User: My target is the CRISPR-associated endoribonuclease Cas2 from Pseudomonadota: MPRAEMLMVFTYDVSQDRKRRRVARILEGAATRVQYSVFEARLSEQRAAALAQRVAAELAPGDSLRVYAIGASGETRTRTYDDAAPIEPPGNYWIV

My starting design is a 75-residue minibinder: NATLYIRYIDEEAPPEEVLAFLLRELAKLGARIAREAPGMSPGERRRAARSYVTTAEVARTVFLIHLRRWLRRNQ

Where does it sit?

Reply: The binder's first strand runs between two target strands, hydrogen-bonding to the backbone of Leu65 to Gly71 on one side and Arg77 to Tyr81 on the other. Its second helix lies across target Val9, Thr11, Gln35 and Tyr68. All structures and binding effects here are inferred by computation, not observed.

User: Each round changes binder residues in the parent, the best design so far. Is Glu11→Ile + Arg50→Gly an improvement over the start?

Reply: Glu11, in a loop, rests against target Gly71, while Arg50, in the second helix, has no lasting partner. The prediction is a step backward. No reliable placement emerges, so contacts cannot explain it, though glycine may destabilize the helix.

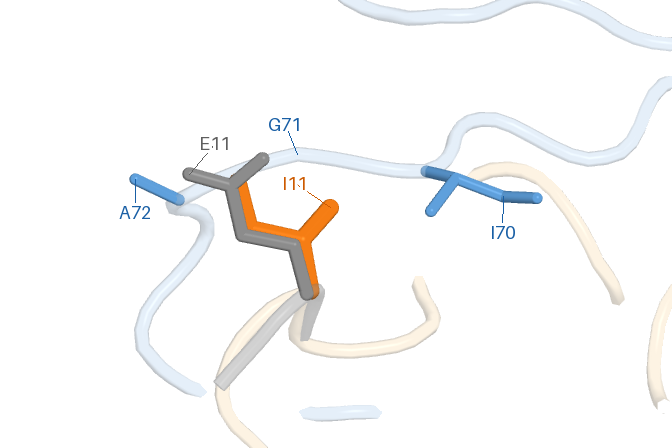
Glu11→Ile is overlaid on the parent's pose near target Gly71, with the old side chain gray, the new one orange and target residues blue. Throughout, dashed lines are the polar contacts of just the one model drawn; the text goes by what most predictions agree on, which may be fewer bonds.

User: Is Tyr8→Arg + Glu11→Arg worth synthesizing for tighter binding?

Reply: Tyr8, on the strand, lies against target Ala69, Arg77 and Trp94, and Glu11 against Gly71. This variant is predicted to bind worse, so no. Its position is uncertain, but replacing an aromatic ring with a positive charge beside target Arg77 could be unfavorable.

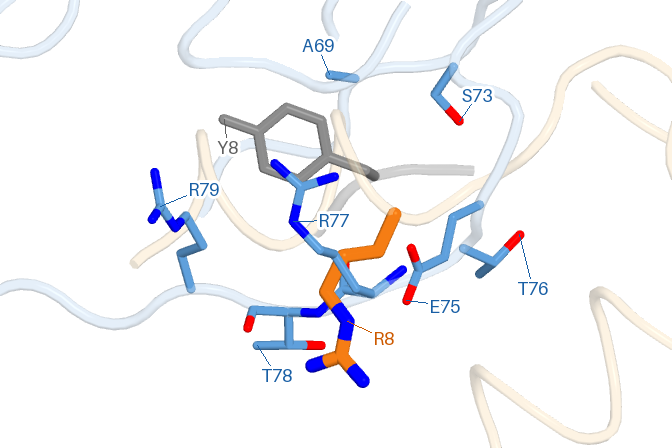
Tyr8→Arg is overlaid on the parent's pose near target Ala69 and Arg77.

User: Is Thr3→Val + Arg60→Phe a poorer binder than the parent?

Reply: Thr3 pairs with the backbone of target Asp63 and Leu65 and hydrogen-bonds to Asp82; helical Arg60 only grazes target Gln35. Yes, it is computed to be poorer. There is no trustworthy pose to interpret, although losing the threonine hydroxyl may contribute.

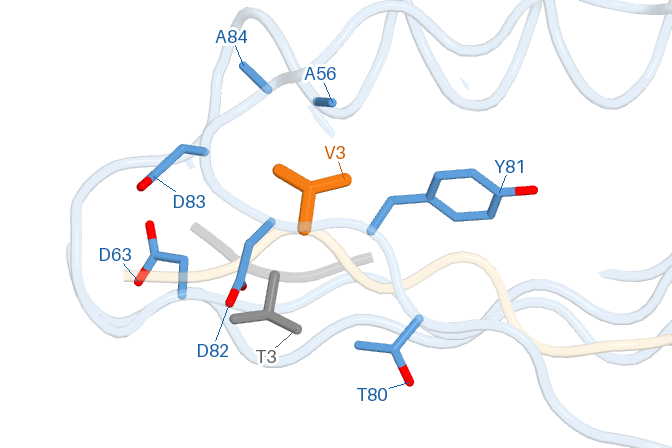
Thr3→Val is overlaid on the parent's pose near target Asp63 and Asp82.

User: Does Ile6→Tyr + Arg7→Leu improve on the parent?

Reply: Both sit mid-strand. Ile6 touches target Tyr81 and Trp94; Arg7 touches target Tyr68 and Thr78, close to the positive Arg66. The predicted improvement is large, and this becomes the parent. Tyr6 meets target Val67, Tyr81 and Ile87, while Leu7 fits against Arg66, Tyr68 and Thr78 with backbone pairing intact. Relief of charge repulsion is a plausible reason, though the two changes are not separated.

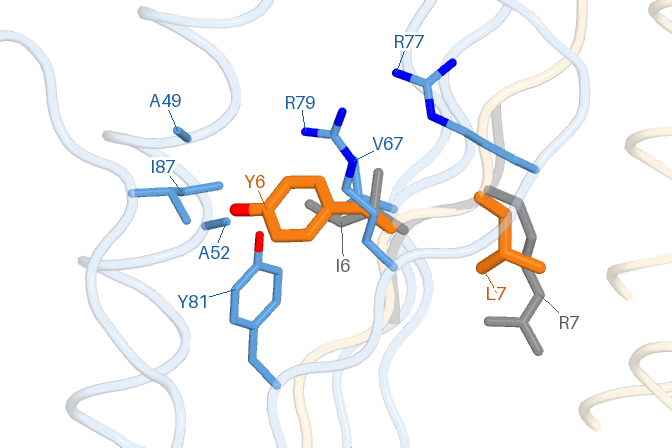
Ile6→Tyr + Arg7→Leu is shown with target Val67, Arg79, Tyr81 and Ile87.

User: Would Tyr5→Gln + Tyr6→Val be worth making?

Reply: On the strand, Tyr5 leans on target Arg66 and Thr80, and Tyr6 on Val67, Tyr81 and Ile87. Likely yes: predicted binding improves, and both changes carry forward. Gln5 hydrogen-bonds to target Arg66 and Thr80, and Val6 touches Trp94. Glutamine may suit those polar neighbors better, and valine favors strands; either could contribute.

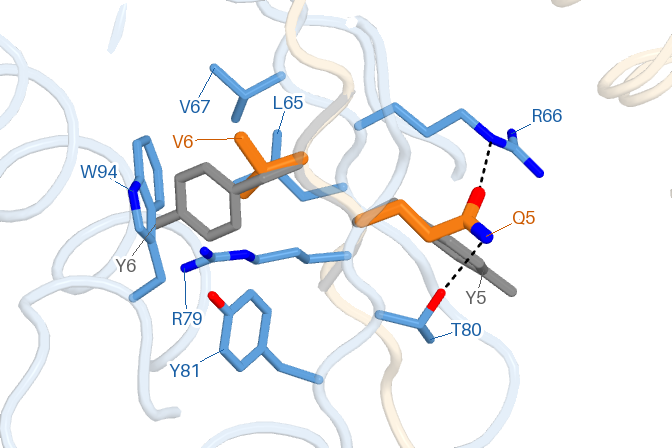
Tyr5→Gln + Tyr6→Val is shown with target Arg66, Thr80 and Trp94.

User: Does Val58→Gln + Arg69→Thr make a poorer binder?

Reply: In the second helix, Val58 contacts target Thr11, Val38 and Tyr68, and Arg69 sits near the like-charged target Arg42. No, it is modelled as a better binder and becomes the parent. Gln58 hydrogen-bonds to the backbone of target Tyr12 while still touching Thr11 and Val38; Thr69 just brushes target Leu7. The added bond, reduced repulsion or both may be responsible.

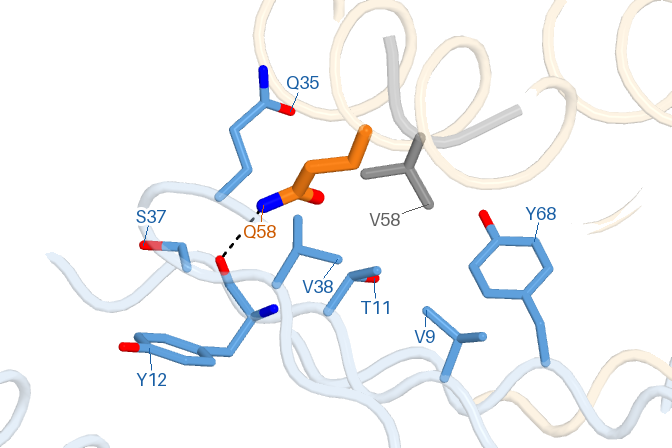
Val58→Gln is shown with target Thr11, Tyr12 and Val38.

User: Is Leu29→Phe + Arg46→Glu an improvement?

Reply: Leu29, in the first helix, skims target Arg66; Arg46, in the second, has no consistent contact. Predicted binding is on par, so the parent stays. The replacements engage the target no further, probably because both positions are peripheral.

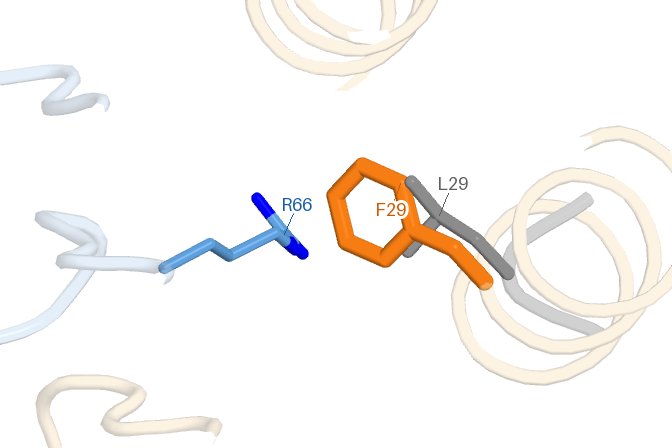
Leu29→Phe is shown with target Arg66.

User: Should I synthesize Val6→Pro + Ala59→Gly for tighter binding?

Reply: Val6 pairs with the backbone of target Arg79 and touches Trp94; helical Ala59 grazes target Tyr68. No, it is expected to bind worse. The binder shifts, Pro6 meets target Val67 and Ala69 without the Arg79 pairing, and Gly59 has no stable contact. Proline lacks the amide hydrogen used in strand pairing, a likely cause, though glycine may also loosen the helix.

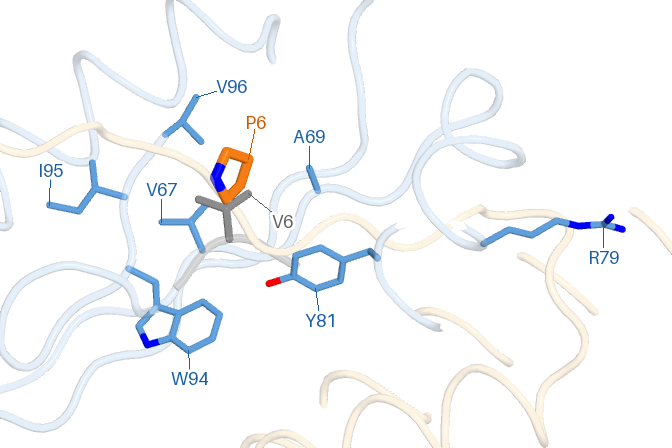
Val6→Pro is shown with target Val67, Ala69, Arg79 and Trp94.

User: Is Ala2→Trp + Asp10→Thr poorer than the parent?

Reply: These flank the strand's core: Ala2 touches target Leu59, while Asp10 touches Gly74 and bonds through its backbone to Thr76. No, it is predicted to be equivalent, and is not kept. Trp2 additionally reaches target Ala56, Asp83 and Val96, and Thr10 meets Ala72 and Glu75. Other strand contacts disappear, perhaps offsetting these.

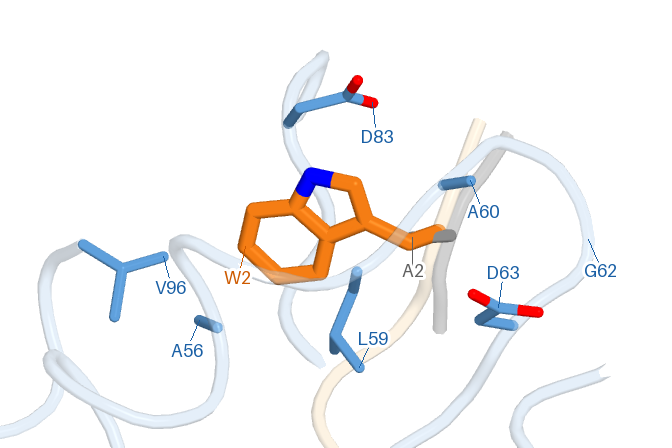
Ala2→Trp is shown with target Ala56, Leu59, Asp83 and Val96.

User: Does Asn1→Leu + Glu57→Gly improve binding?

Reply: Terminal Asn1 pairs with the backbone of target Gly62, and helical Glu57 scarcely reaches target Gln35. No, the computed result is level with the parent. Both contacts persist, presumably because the first needs no particular side chain and the second is marginal.

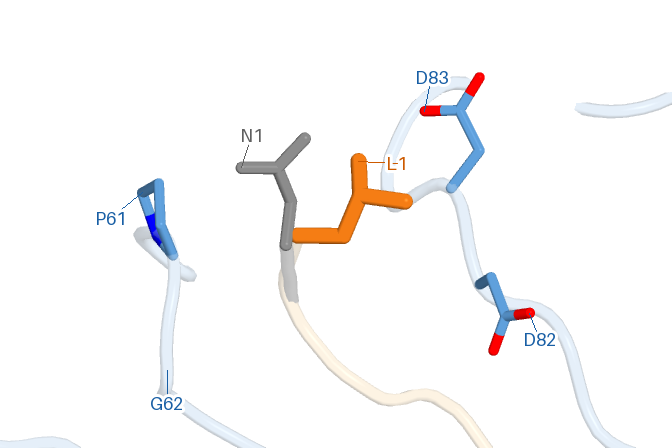
Asn1→Leu is shown with target Gly62 and Asp83.

User: Is Arg47→Met + Ile65→Leu worth synthesizing?

Reply: In the second helix, Arg47 hydrogen-bonds to target Gly62 and forms a salt bridge with Asp63; Ile65 touches target Val9 and Val34. Probably not, as predicted binding looks unchanged. Met47 only brushes target Ser15, and binder Leu65 retains the Val9 contact. The salt bridge may be worth little, as is common on protein surfaces.

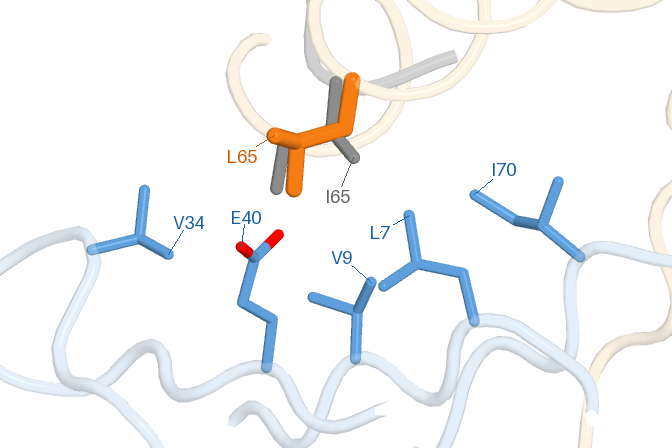
Ile65→Leu is shown with target Val9 and Val34.

User: Is Tyr8→Phe + Gln58→Tyr a poorer binder?

Reply: Tyr8 now contacts target Met6, Ala69 and Arg77 and hydrogen-bonds to Glu45; Gln58 bonds to the backbone of target Tyr12. Yes, it is predicted to be far poorer. No dependable pose is found. The lost hydroxyl at position 8 or a bulky ring at position 58 could be responsible.

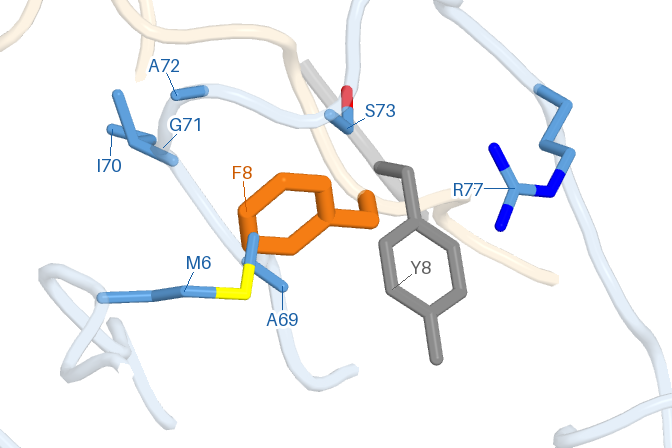
Tyr8→Phe is overlaid on the parent's pose near target Met6, Ala69 and Arg77.

User: Is Tyr8→Phe + Leu29→Phe an improvement over the parent?

Reply: Tyr8 has those same partners, including target Glu45, and Leu29 skims target Arg66. No, it is modelled as on par. Phe8 loses the Glu45 bond but lies against target Ala69, Arg77 and Arg79, while Phe29 stays marginal. The hydroxyl seems dispensable, which points to Tyr58 as the previous round's likely problem.

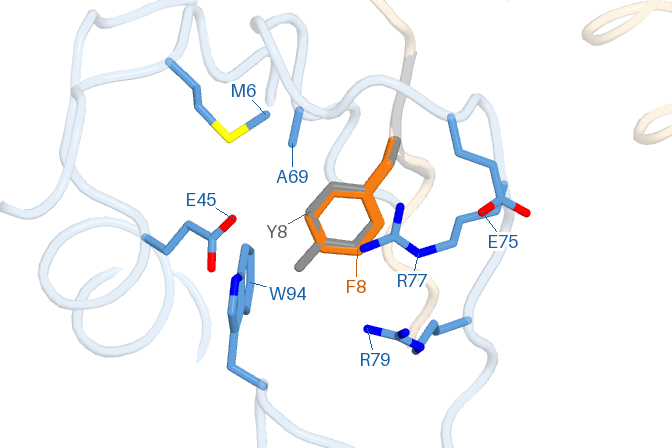
Tyr8→Phe is shown with target Glu45, Ala69, Arg77 and Arg79.

User: Would Leu4→Met + Glu25→Gly be worth making?

Reply: Leu4, on the strand, nestles among target Leu65, Tyr81 and Val96; Glu25, in the first helix, hydrogen-bonds to target Thr78. Probably not, since computed binding is about the same. Met4 touches target Ala56 and Tyr81 and keeps its backbone pairing, while Gly25 loses contact. Another hydrophobic side chain apparently serves at position 4, and the Thr78 bond seems minor.

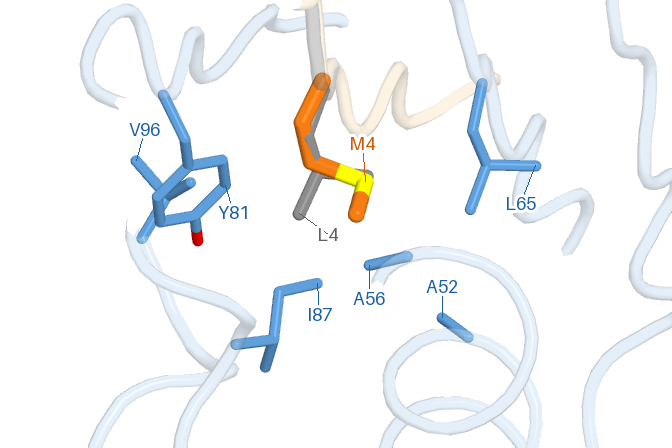
Leu4→Met is shown with target Ala56, Leu65, Tyr81 and Val96.

User: Does Val6→Ile + Arg47→Glu bind more poorly?

Reply: Val6 touches target Trp94, and Arg47 pairs with target Asp63. No, the prediction is an equivalent binder. Ile6 keeps only the backbone bond to target Arg79. Glu47 approaches the negative target Asp13, but binder Arg50 gains a salt bridge to that residue, which may compensate.

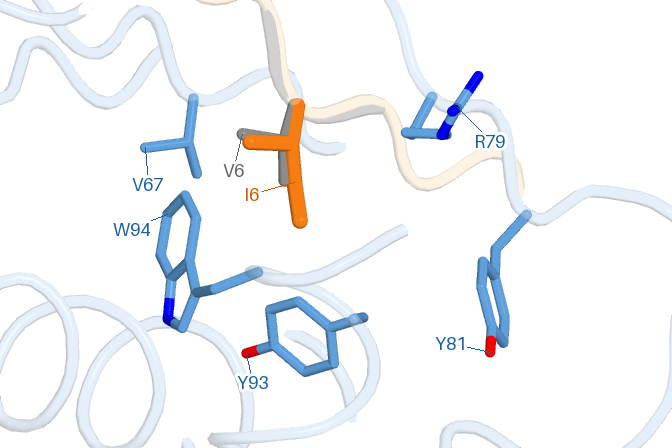
Val6→Ile is shown with target Arg79, Tyr81 and Trp94.

User: Does Phe21→Asn + Arg47→Glu improve on the parent?

Reply: Phe21, in the first helix, covers target Thr76 and Arg77; Arg47 engages target Gly62 and Asp63. No, it is a large predicted step backward. Neither replacement holds a contact, and binder Asp10 loses its bond to target Thr76. Since Glu47 is tolerated in the previous round, losing the phenyl ring is the likelier cause.

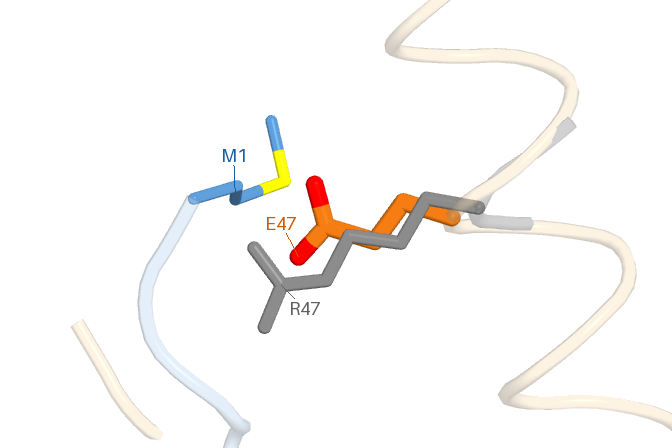
Arg47→Glu is shown with target Met1, the parent overlaid on the variant's pose.

User: Is Phe21→Arg + Glu57→Lys worth synthesizing?

Reply: Phe21 rests on target Thr76 and Arg77, while Glu57 grazes target Gln35. No, it is expected to bind far worse. The binder cannot be placed reliably. Position 57 tolerates glycine in an earlier pairing, so suspicion again falls on losing Phe21, here for a positive charge near target Arg77, though Lys57 may contribute.

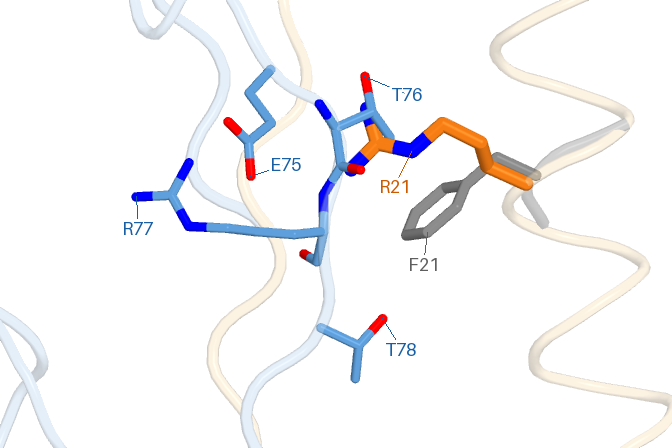
Phe21→Arg is overlaid on the parent's pose near target Thr76 and Arg77.

User: Is Leu7→Met + Ile9→Leu a poorer binder?

Reply: On the strand, Leu7 contacts target Arg66, Tyr68 and Thr78, and Ile9 contacts Ile70. No, it is computed to be equivalent, so the parent stays. Met7 touches target Arg66 and Tyr68, Leu9 touches Tyr68 and Ile70, and backbone pairing holds. Both positions seem to accept similar hydrophobic side chains.

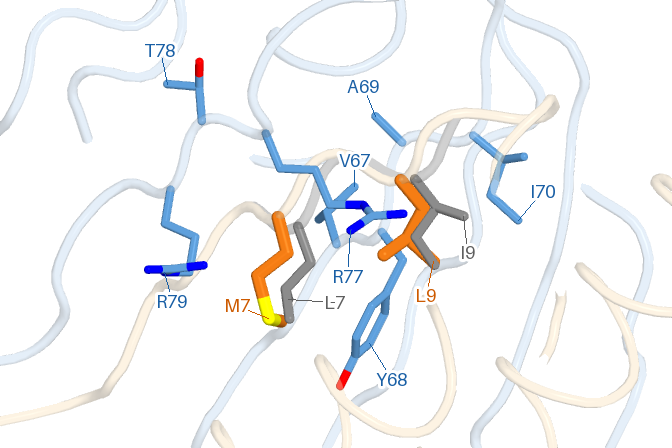
Leu7→Met + Ile9→Leu is shown with target Tyr68, Ile70 and Thr78.

User: Which design ranks best overall?

Reply: Relative to the start, it carries Tyr5→Gln + Ile6→Val + Arg7→Leu + Val58→Gln + Arg69→Thr, and is predicted to bind far better, with a confidently modelled interface: NATLQVLYIDEEAPPEEVLAFLLRELAKLGARIAREAPGMSPGERRRAARSYVTTAEQARTVFLIHLRTWLRRNQ

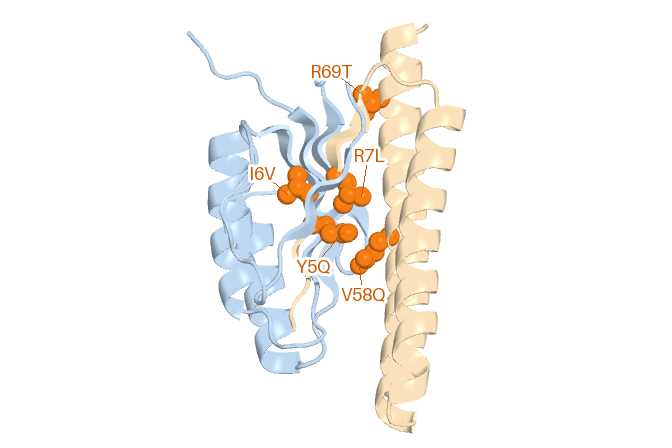
The final complex shows the target in pale blue and the binder in pale orange, with side chains that differ from the start as orange spheres.

User: What does this target want from a binder?

Reply: The predictions favor a binder strand, roughly positions 3 to 9, paired with target backbone along both edges. They favor hydrophobic side chains at 4, 7 and 9, glutamine at 5 for target Arg66 and Thr80, valine or isoleucine at 6, and an aromatic ring at 8. Threonine is the safer choice at 3.

On the binder's helices, they favor Phe21 against target Thr76 and Arg77, Gln58 reaching the backbone of target Tyr12, and a neutral residue at 69. Extra bulk at binder positions 2 and 29 brings no predicted gain.

They disfavor positive charge at binder positions 7, 8, 21 and 69, all near target arginines, along with proline in the strand, a small polar residue at 21 and tyrosine at 58. Because the changes come in pairs, each single-position preference remains an inference.